Scientist: A phenylalanine lies among helical alanines at this site on an Rha family transcriptional regulator. The binder is a nanobody, and both chains are numbered sequentially.

Target: MKNPFEKLVEHFGSQNATAAALGVKQGTVSGWVRGVHGMAAEVAMRAEIVTNGEIKARDLRPSIPGHAA

Starting nanobody: QVQLQESGGGTVQPGGSLKLSCSAAPEIASRLVLYGWFRQAPGQEREFVAGIFTLTGGTYYADSVKGRFTISRDNAMNAVYLQMNSVKAEDTAVYYCAAGDRYGNVNKASNYAYWGQGTQVTVSS

The predicted pose of the binder on its target:
């Protein structure tokens, strides 16, 4: 099972492209993929937008309130 | 239908500079999430050069141009630019402005819905 950060990087094609899309540094993306640090809530919500909903903010940051039914 | 229009191509000496421009028609500009520059040399496949996301202003470059080329954008004019510095013979190509109205892999030409006609850049020597 591919972790959601690897899916995010795959969506944009590279860590550098992902960083540009989300407005962060490439090292920040690397840290997500390596599990060194988590994603900020506002960045996780932006990631859902920029993946057209394919990757959910809650999957990237589980503390974000989930989808309401 | 002229939705993207490039300008600024021409002949430049090795080590020189050239600035390309691209303007987006107002009808499509509000939908664009990404601008990109691609290039194609004779006998080669079209390759990604640089891109800029409209939401974040974040930029992304192919390794072959990183540090030498700069992509930038003027929101008010719906324009994007490619500043080419320290040009090399390998930079000789037709340069295409492209724009996408959806997010995806920035390196894939199929992700870009809008394309310019291309402008020739020739590095002479």
């Amino acid at each position: 099972m591919k972790n959601p950060f690897e899916k995010l990087v795959e969506h944009f094609g590279s860590q550098n492209a992902t960083a540009a899309a989300l407005g962060v540094k490439q090292g920040t993306v690397s840290g997500w993929v390596r599990g060194v640090h988590g994603m900020a809530a506002e960045v996780a919500m932006r990631a859902e937008i920029v993946t057209n909903g394919e990757i959910k903010a809650r999957d990237l940051r589980p503390s974000i309130p989930g989808h309401a039914a | 239908q002229v939705q993207l229009q490039e300008s600024g191509g021409g002949t430049v000496q090795p080590g020189g500079s050239l600035k390309l421009s691209c303007s987006a028609a107002p009808e499509i500009a509000s939908r664009l999430v990404l601008y990109g520059w691609f290039r194609q040399a004779p006998g080669q496949e079209r390759e990604f050069v640089a891109g800029i996301f409209t939401l974040t202003g974040g930029t992304y470059y192919a390794d072959s141009v990183k540090g030498r080329f700069t992509i930038s954008r003027d929101n008010a004019m719906n324009a994007v630019y490619l500043q080419m510095n320290s040009v090399k013979a390998e930079d000789t190509a037709v340069y295409y402005c492209a724009a996408g109205d959806r997010y995806g892999n920035v390196n894939k030409a199929s992700n870009y819905a809008y394309w310019g006609q291309g402008t020739q850049v020739t590095v002479s020597s």

Where do they meet?

Colleague: All structures and binding effects here are computed, not measured. That phenylalanine, target Phe12, touches binder Phe53 in CDR2 and Tyr103, Asn105 and Val106 in CDR3. CDR2 also covers the target's Asn16, Ala17, Ala20 to Gly23, and Arg46.

Scientist: What do Tyr35Val and Tyr60Leu do to binding?

Colleague: They strengthen predicted binding, and this design becomes the reference, the best so far. Binder position 35 has no steady target contact either way. At 60, tyrosine touches target Asn16 and Ala17, while leucine touches Ala17 and Ala20. A nonpolar side chain may suit those methyl groups, but neither change is tested alone.

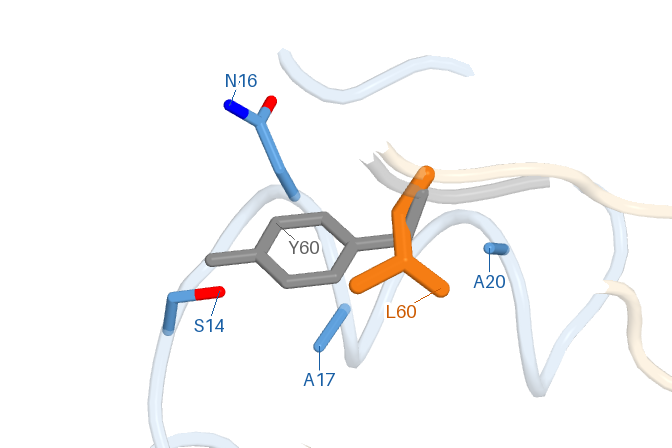
Tyr60Leu near target Asn16, Ala17 and Ala20, with the old side chain gray, the new orange and the target blue. The close-ups each come from a single predicted structure, whose polar contacts are dashed; the text goes by what most predictions agree on, which may be fewer bonds.

Scientist: Is Thr56Leu an upgrade?

Colleague: No, a predicted downgrade. Binder Thr56 hydrogen-bonds to the backbone of target Ala20 and rests against Leu22 and Gly23. Leucine, lacking a hydroxyl, gives these up for target Arg46, which binder Leu55 stops touching.

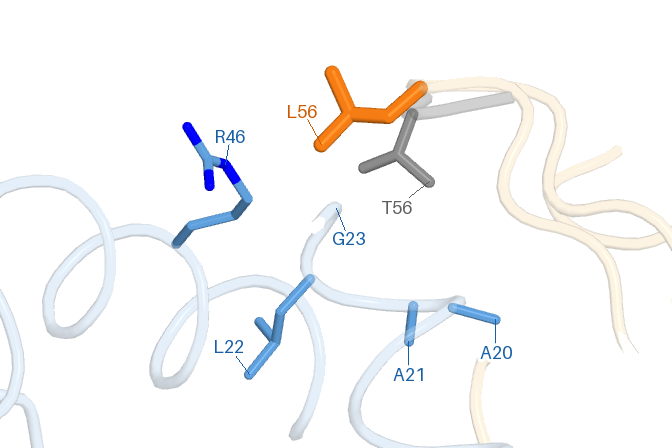
Thr56Leu with target Ala20 to Gly23 and Arg46.

Scientist: Are Gly58Thr and Tyr103Lys likely to harm binding?

Colleague: Yes, the predicted harm is large, and the binder has no reliable placement. In the reference, Gly58 grazes target Ala20, while Tyr103 lies against Phe12 and Val50 and makes a backbone hydrogen bond with Asn52. Crowding at 58, or a charge replacing the ring, could be responsible.

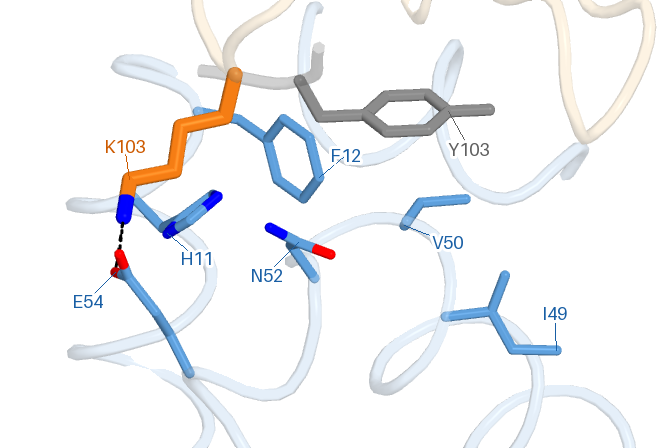
Tyr103Lys near target Phe12, Val50 and Asn52.

Scientist: How does binding shift, if at all, with Phe53Ser?

Colleague: Predicted binding shifts sharply downward, leaving no dependable arrangement. Binder Phe53 nestles against target Phe12, Ala20 and Ala21. Small, polar serine presumably cannot cover that greasy patch.

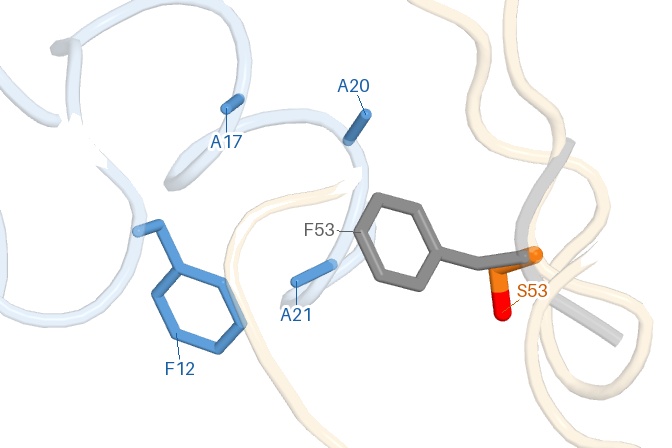
Phe53Ser laid onto the earlier design's position, near target Phe12, Ala20 and Ala21.

Scientist: Evaluate Val106Thr against the reference.

Colleague: It probably outperforms the reference, and replaces it. Both side chains touch target Ala17. Threonine keeps valine's branched shape and adds a hydroxyl, but the unchanged contacts don't explain the gain.

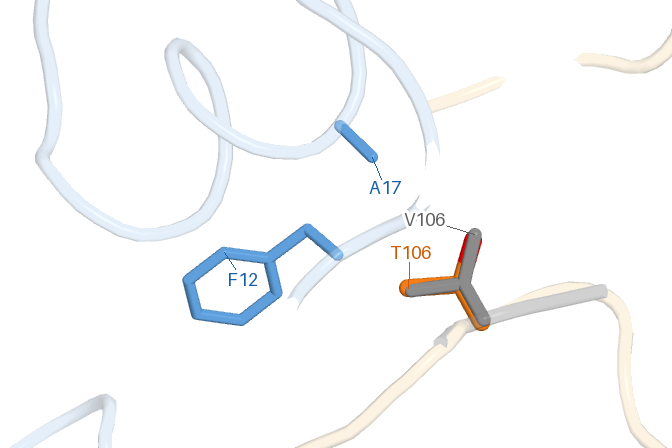
Val106Thr beside target Phe12 and Ala17.

Scientist: What does Thr56Leu do on this reference?

Colleague: It greatly weakens predicted binding. Leucine again trades the Ala20 hydrogen bond and the Leu22 and Gly23 contacts for target Arg46. The repeat suggests that a small hydrogen-bond donor fits this helix end better.

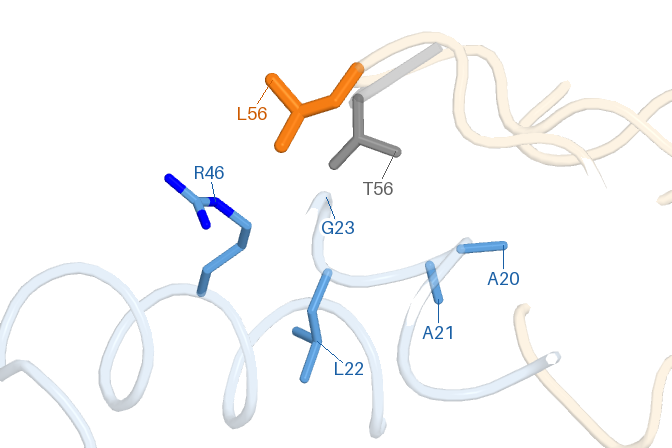
Thr56Leu with target Ala20 to Gly23 and Arg46.

Scientist: Is Thr56Leu with Lys108Arg an upgrade?

Colleague: No, a large predicted downgrade, with the binder's position uncertain. Binder Lys108 has no steady target contact in the reference. Losing Thr56's hydroxyl could suffice, since Thr56Leu alone fares badly too.

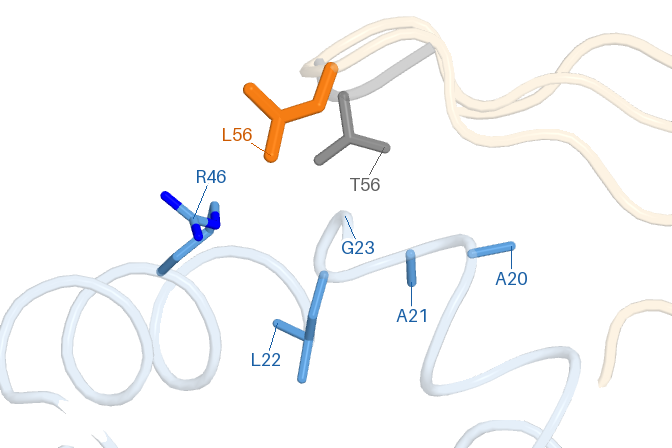
Thr56Leu near target Ala20 to Gly23 and Arg46.

Scientist: Are Thr56Met and Gly58Ser likely to be harmful?

Colleague: Yes, likely very harmful, and no convincing complex emerges. Methionine cannot supply threonine's hydrogen bond to target Ala20, and serine adds bulk where glycine skims that same residue. Either might matter.

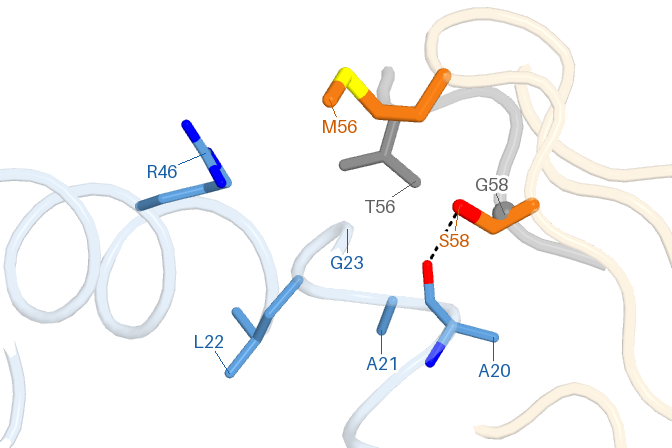
Thr56Met and Gly58Ser near target Ala20 to Gly23 and Arg46.

Scientist: Could you tell me how binding shifts with Leu60Phe and Gly100Ala?

Colleague: It shifts upward in the prediction, giving a new reference. In the preceding one, Leu60 touches target Asn16 and Ala17; phenylalanine spans both and Ala20. Binder Thr106 also gains a hydrogen bond to the backbone of target Phe12. Position 100 has no steady target contact either way. The ring's broader coverage may help, though alanine could contribute by stiffening CDR3.

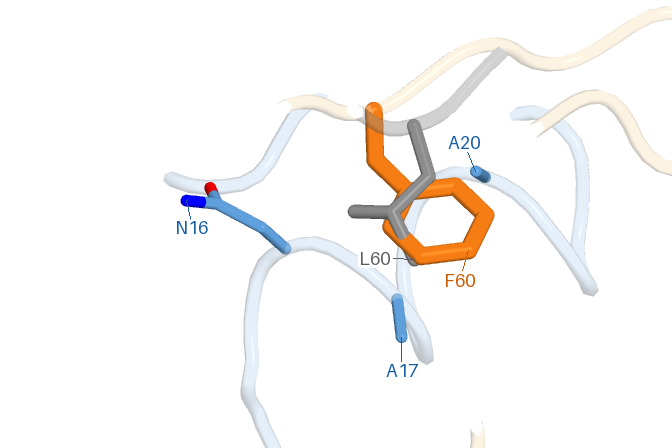
Leu60Phe against target Asn16, Ala17 and Ala20.

Scientist: How do Phe53Leu and Leu55Asp compare with the reference?

Colleague: They probably underperform it badly, and the binder's placement is unresolved. Leucine offers less surface than Phe53 to target Phe12, Ala20 and Ala21. Aspartate might seem a partner for target Arg46, but it removes Leu55's nonpolar contact there. The effects can't be separated.

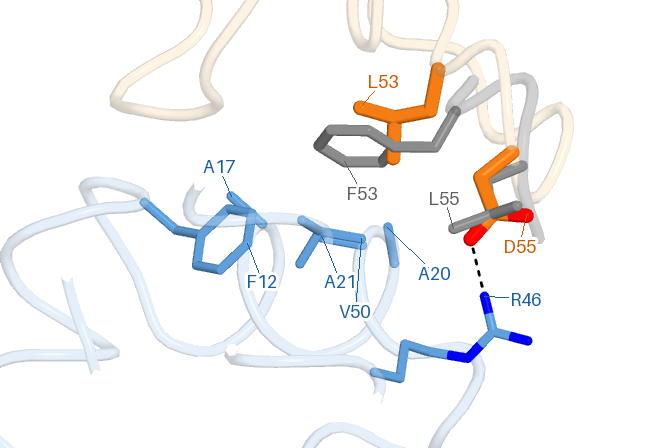
Phe53Leu and Leu55Asp near target Phe12, Ala20, Ala21 and Arg46.

Scientist: What does Asn105Tyr do to binding?

Colleague: It weakens predicted binding. The main-chain hydrogen bond with target His11 survives, but the residue now touches Gly13 instead of Phe12. Binder Thr106 picks up contact with Phe12, apparently without compensating. The larger ring may fit this turn less well.

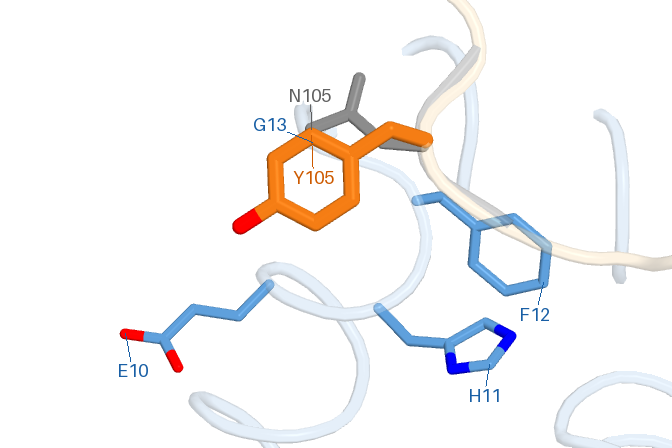
Asn105Tyr beside target His11, Phe12 and Gly13.

Scientist: Is Leu55Met with Gly104Tyr an upgrade?

Colleague: No, a steep predicted downgrade. Methionine keeps leucine's contact with target Arg46. Gly104 only brushes target His11 and Phe12, whereas tyrosine leans on His11, and binder Tyr103 gains a backbone hydrogen bond to His11. These added contacts don't explain the drop; perhaps the loop needs glycine's flexibility.

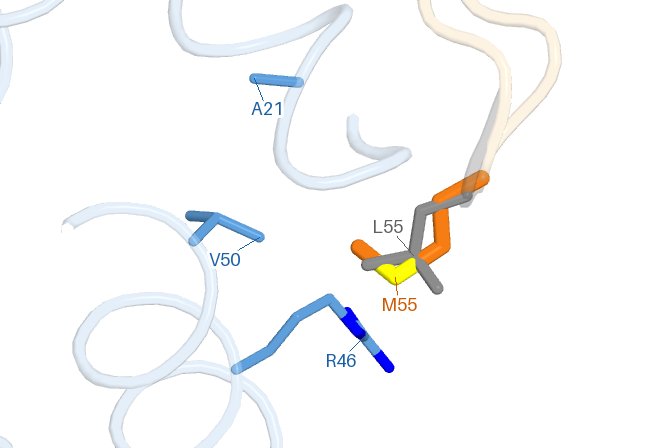
Leu55Met near target Ala21, Arg46 and Val50.

Scientist: Are Gly58Met and Asn105Phe likely to hurt?

Colleague: Yes, severely by prediction, with no trustworthy fit. Methionine may crowd target Ala20, while phenylalanine puts a ring where Asn105 meets His11 and Phe12. That echoes Asn105Tyr, though either change could be at fault.

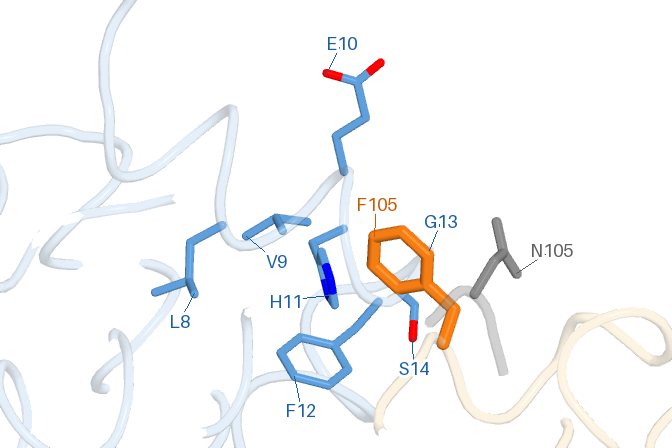
Asn105Phe laid onto the earlier design's position, near target His11, Phe12 and Gly13.

Scientist: Does binding shift with Asn107Leu?

Colleague: It is expected to shift downward. Asparagine just grazes target Gly13, and leucine only brushes Phe12 and Gly13. Contact with Phe12 passes from binder Asn105 to Thr106, so the loop may be disturbed while leucine buries little.

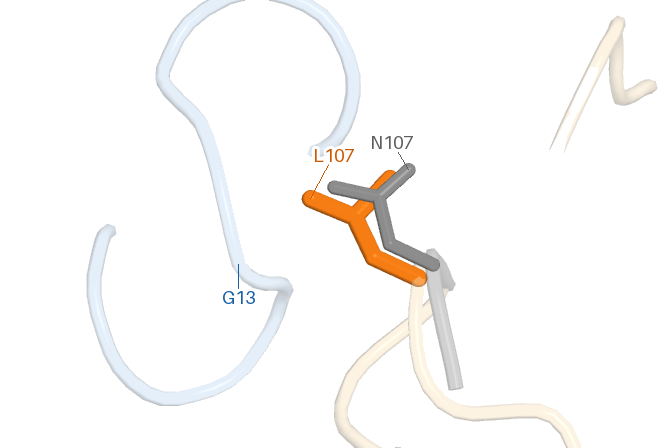
Asn107Leu near target Gly13.

Scientist: Evaluate Phe53Leu with Gly58Leu.

Colleague: This design probably falls far below the reference, and its docking is uncertain. It removes the ring facing target Phe12, Ala20 and Ala21 and adds bulk beside Ala20. Both are plausible costs, but neither is isolated.

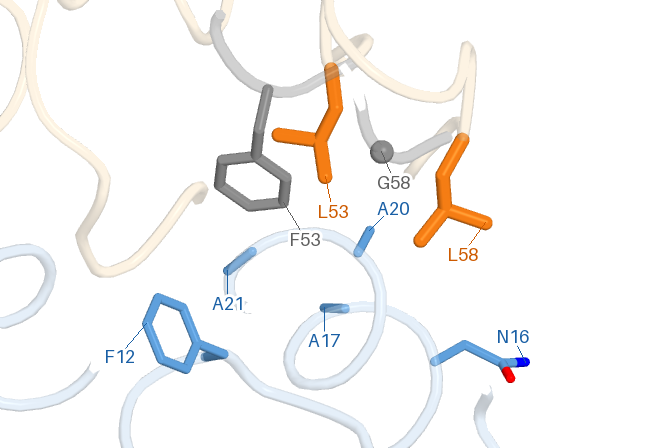
Phe53Leu and Gly58Leu near target Phe12, Ala20 and Ala21.

Scientist: What do Phe60Leu and Gly104Pro do?

Colleague: They weaken predicted binding greatly. Leucine keeps phenylalanine's contacts with target Asn16, Ala17 and Ala20, and proline only skims Phe12. However, binder Phe53 and Tyr103 both lose Phe12, with Tyr103 gaining Ile49, and Asn105 touches His11 without its backbone hydrogen bond. Rigid proline may distort CDR3, though leucine could share the cost.

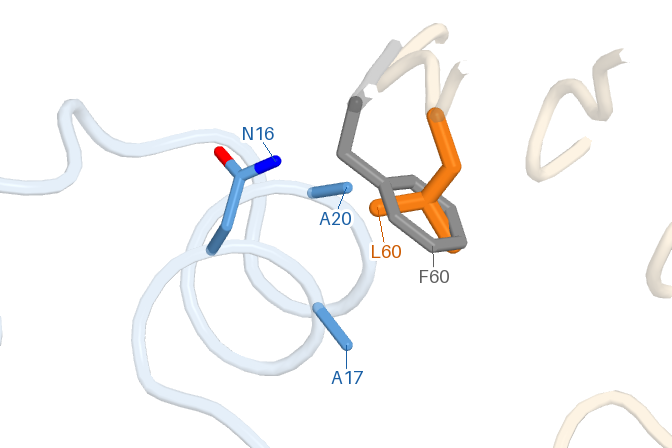
Phe60Leu against target Asn16, Ala17 and Ala20.

Scientist: Is Phe60Asn an upgrade?

Colleague: No, a major predicted downgrade. Asparagine keeps target Ala17 but loses Asn16 and Ala20, and binder Thr106 loses a hydrogen bond to Phe12's backbone. A short, polar side chain seems unable to cover this helix face.

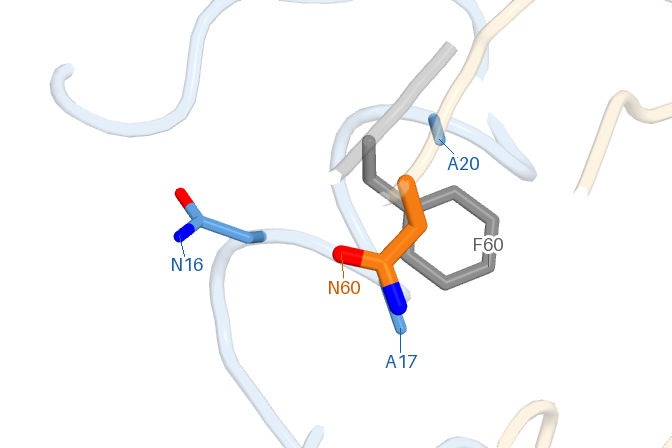
Phe60Asn near target Asn16, Ala17 and Ala20.

Scientist: Which design is best overall?

Colleague: The one carrying Tyr35Val, Tyr60Phe, Gly100Ala and Val106Thr. It is predicted to be far better than the start, with moderate confidence in its interface.

Final nanobody: QVQLQESGGGTVQPGGSLKLSCSAAPEIASRLVLVGWFRQAPGQEREFVAGIFTLTGGTFYADSVKGRFTISRDNAMNAVYLQMNSVKAEDTAVYYCAAADRYGNTNKASNYAYWGQGTQVTVSS

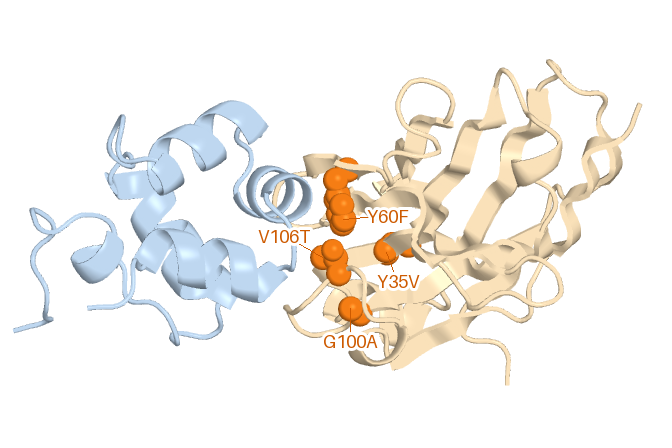
The final complex, target pale blue and binder pale orange, with side chains that differ from the start as orange spheres.

Scientist: So what does this target want?

Colleague: The predictions favor nonpolar cover for its Phe12 and helical alanines, edged by hydrogen bonds to its backbone. On the binder, that means aromatic rings at 53 and 60, and probably Tyr103 against target Phe12 and Val50, with Leu55 beside Arg46. Small polar residues suit the edges: Thr56 bonds to target Ala20, Asn105 to His11 through its main chain, and Thr106 to Phe12.

They disfavor small polar residues at 53 or 60, long greasy ones at 56, rings at 105 and leucine at 107. Keeping glycine at 58 and 104 also looks safest, although those positions only ever change alongside another.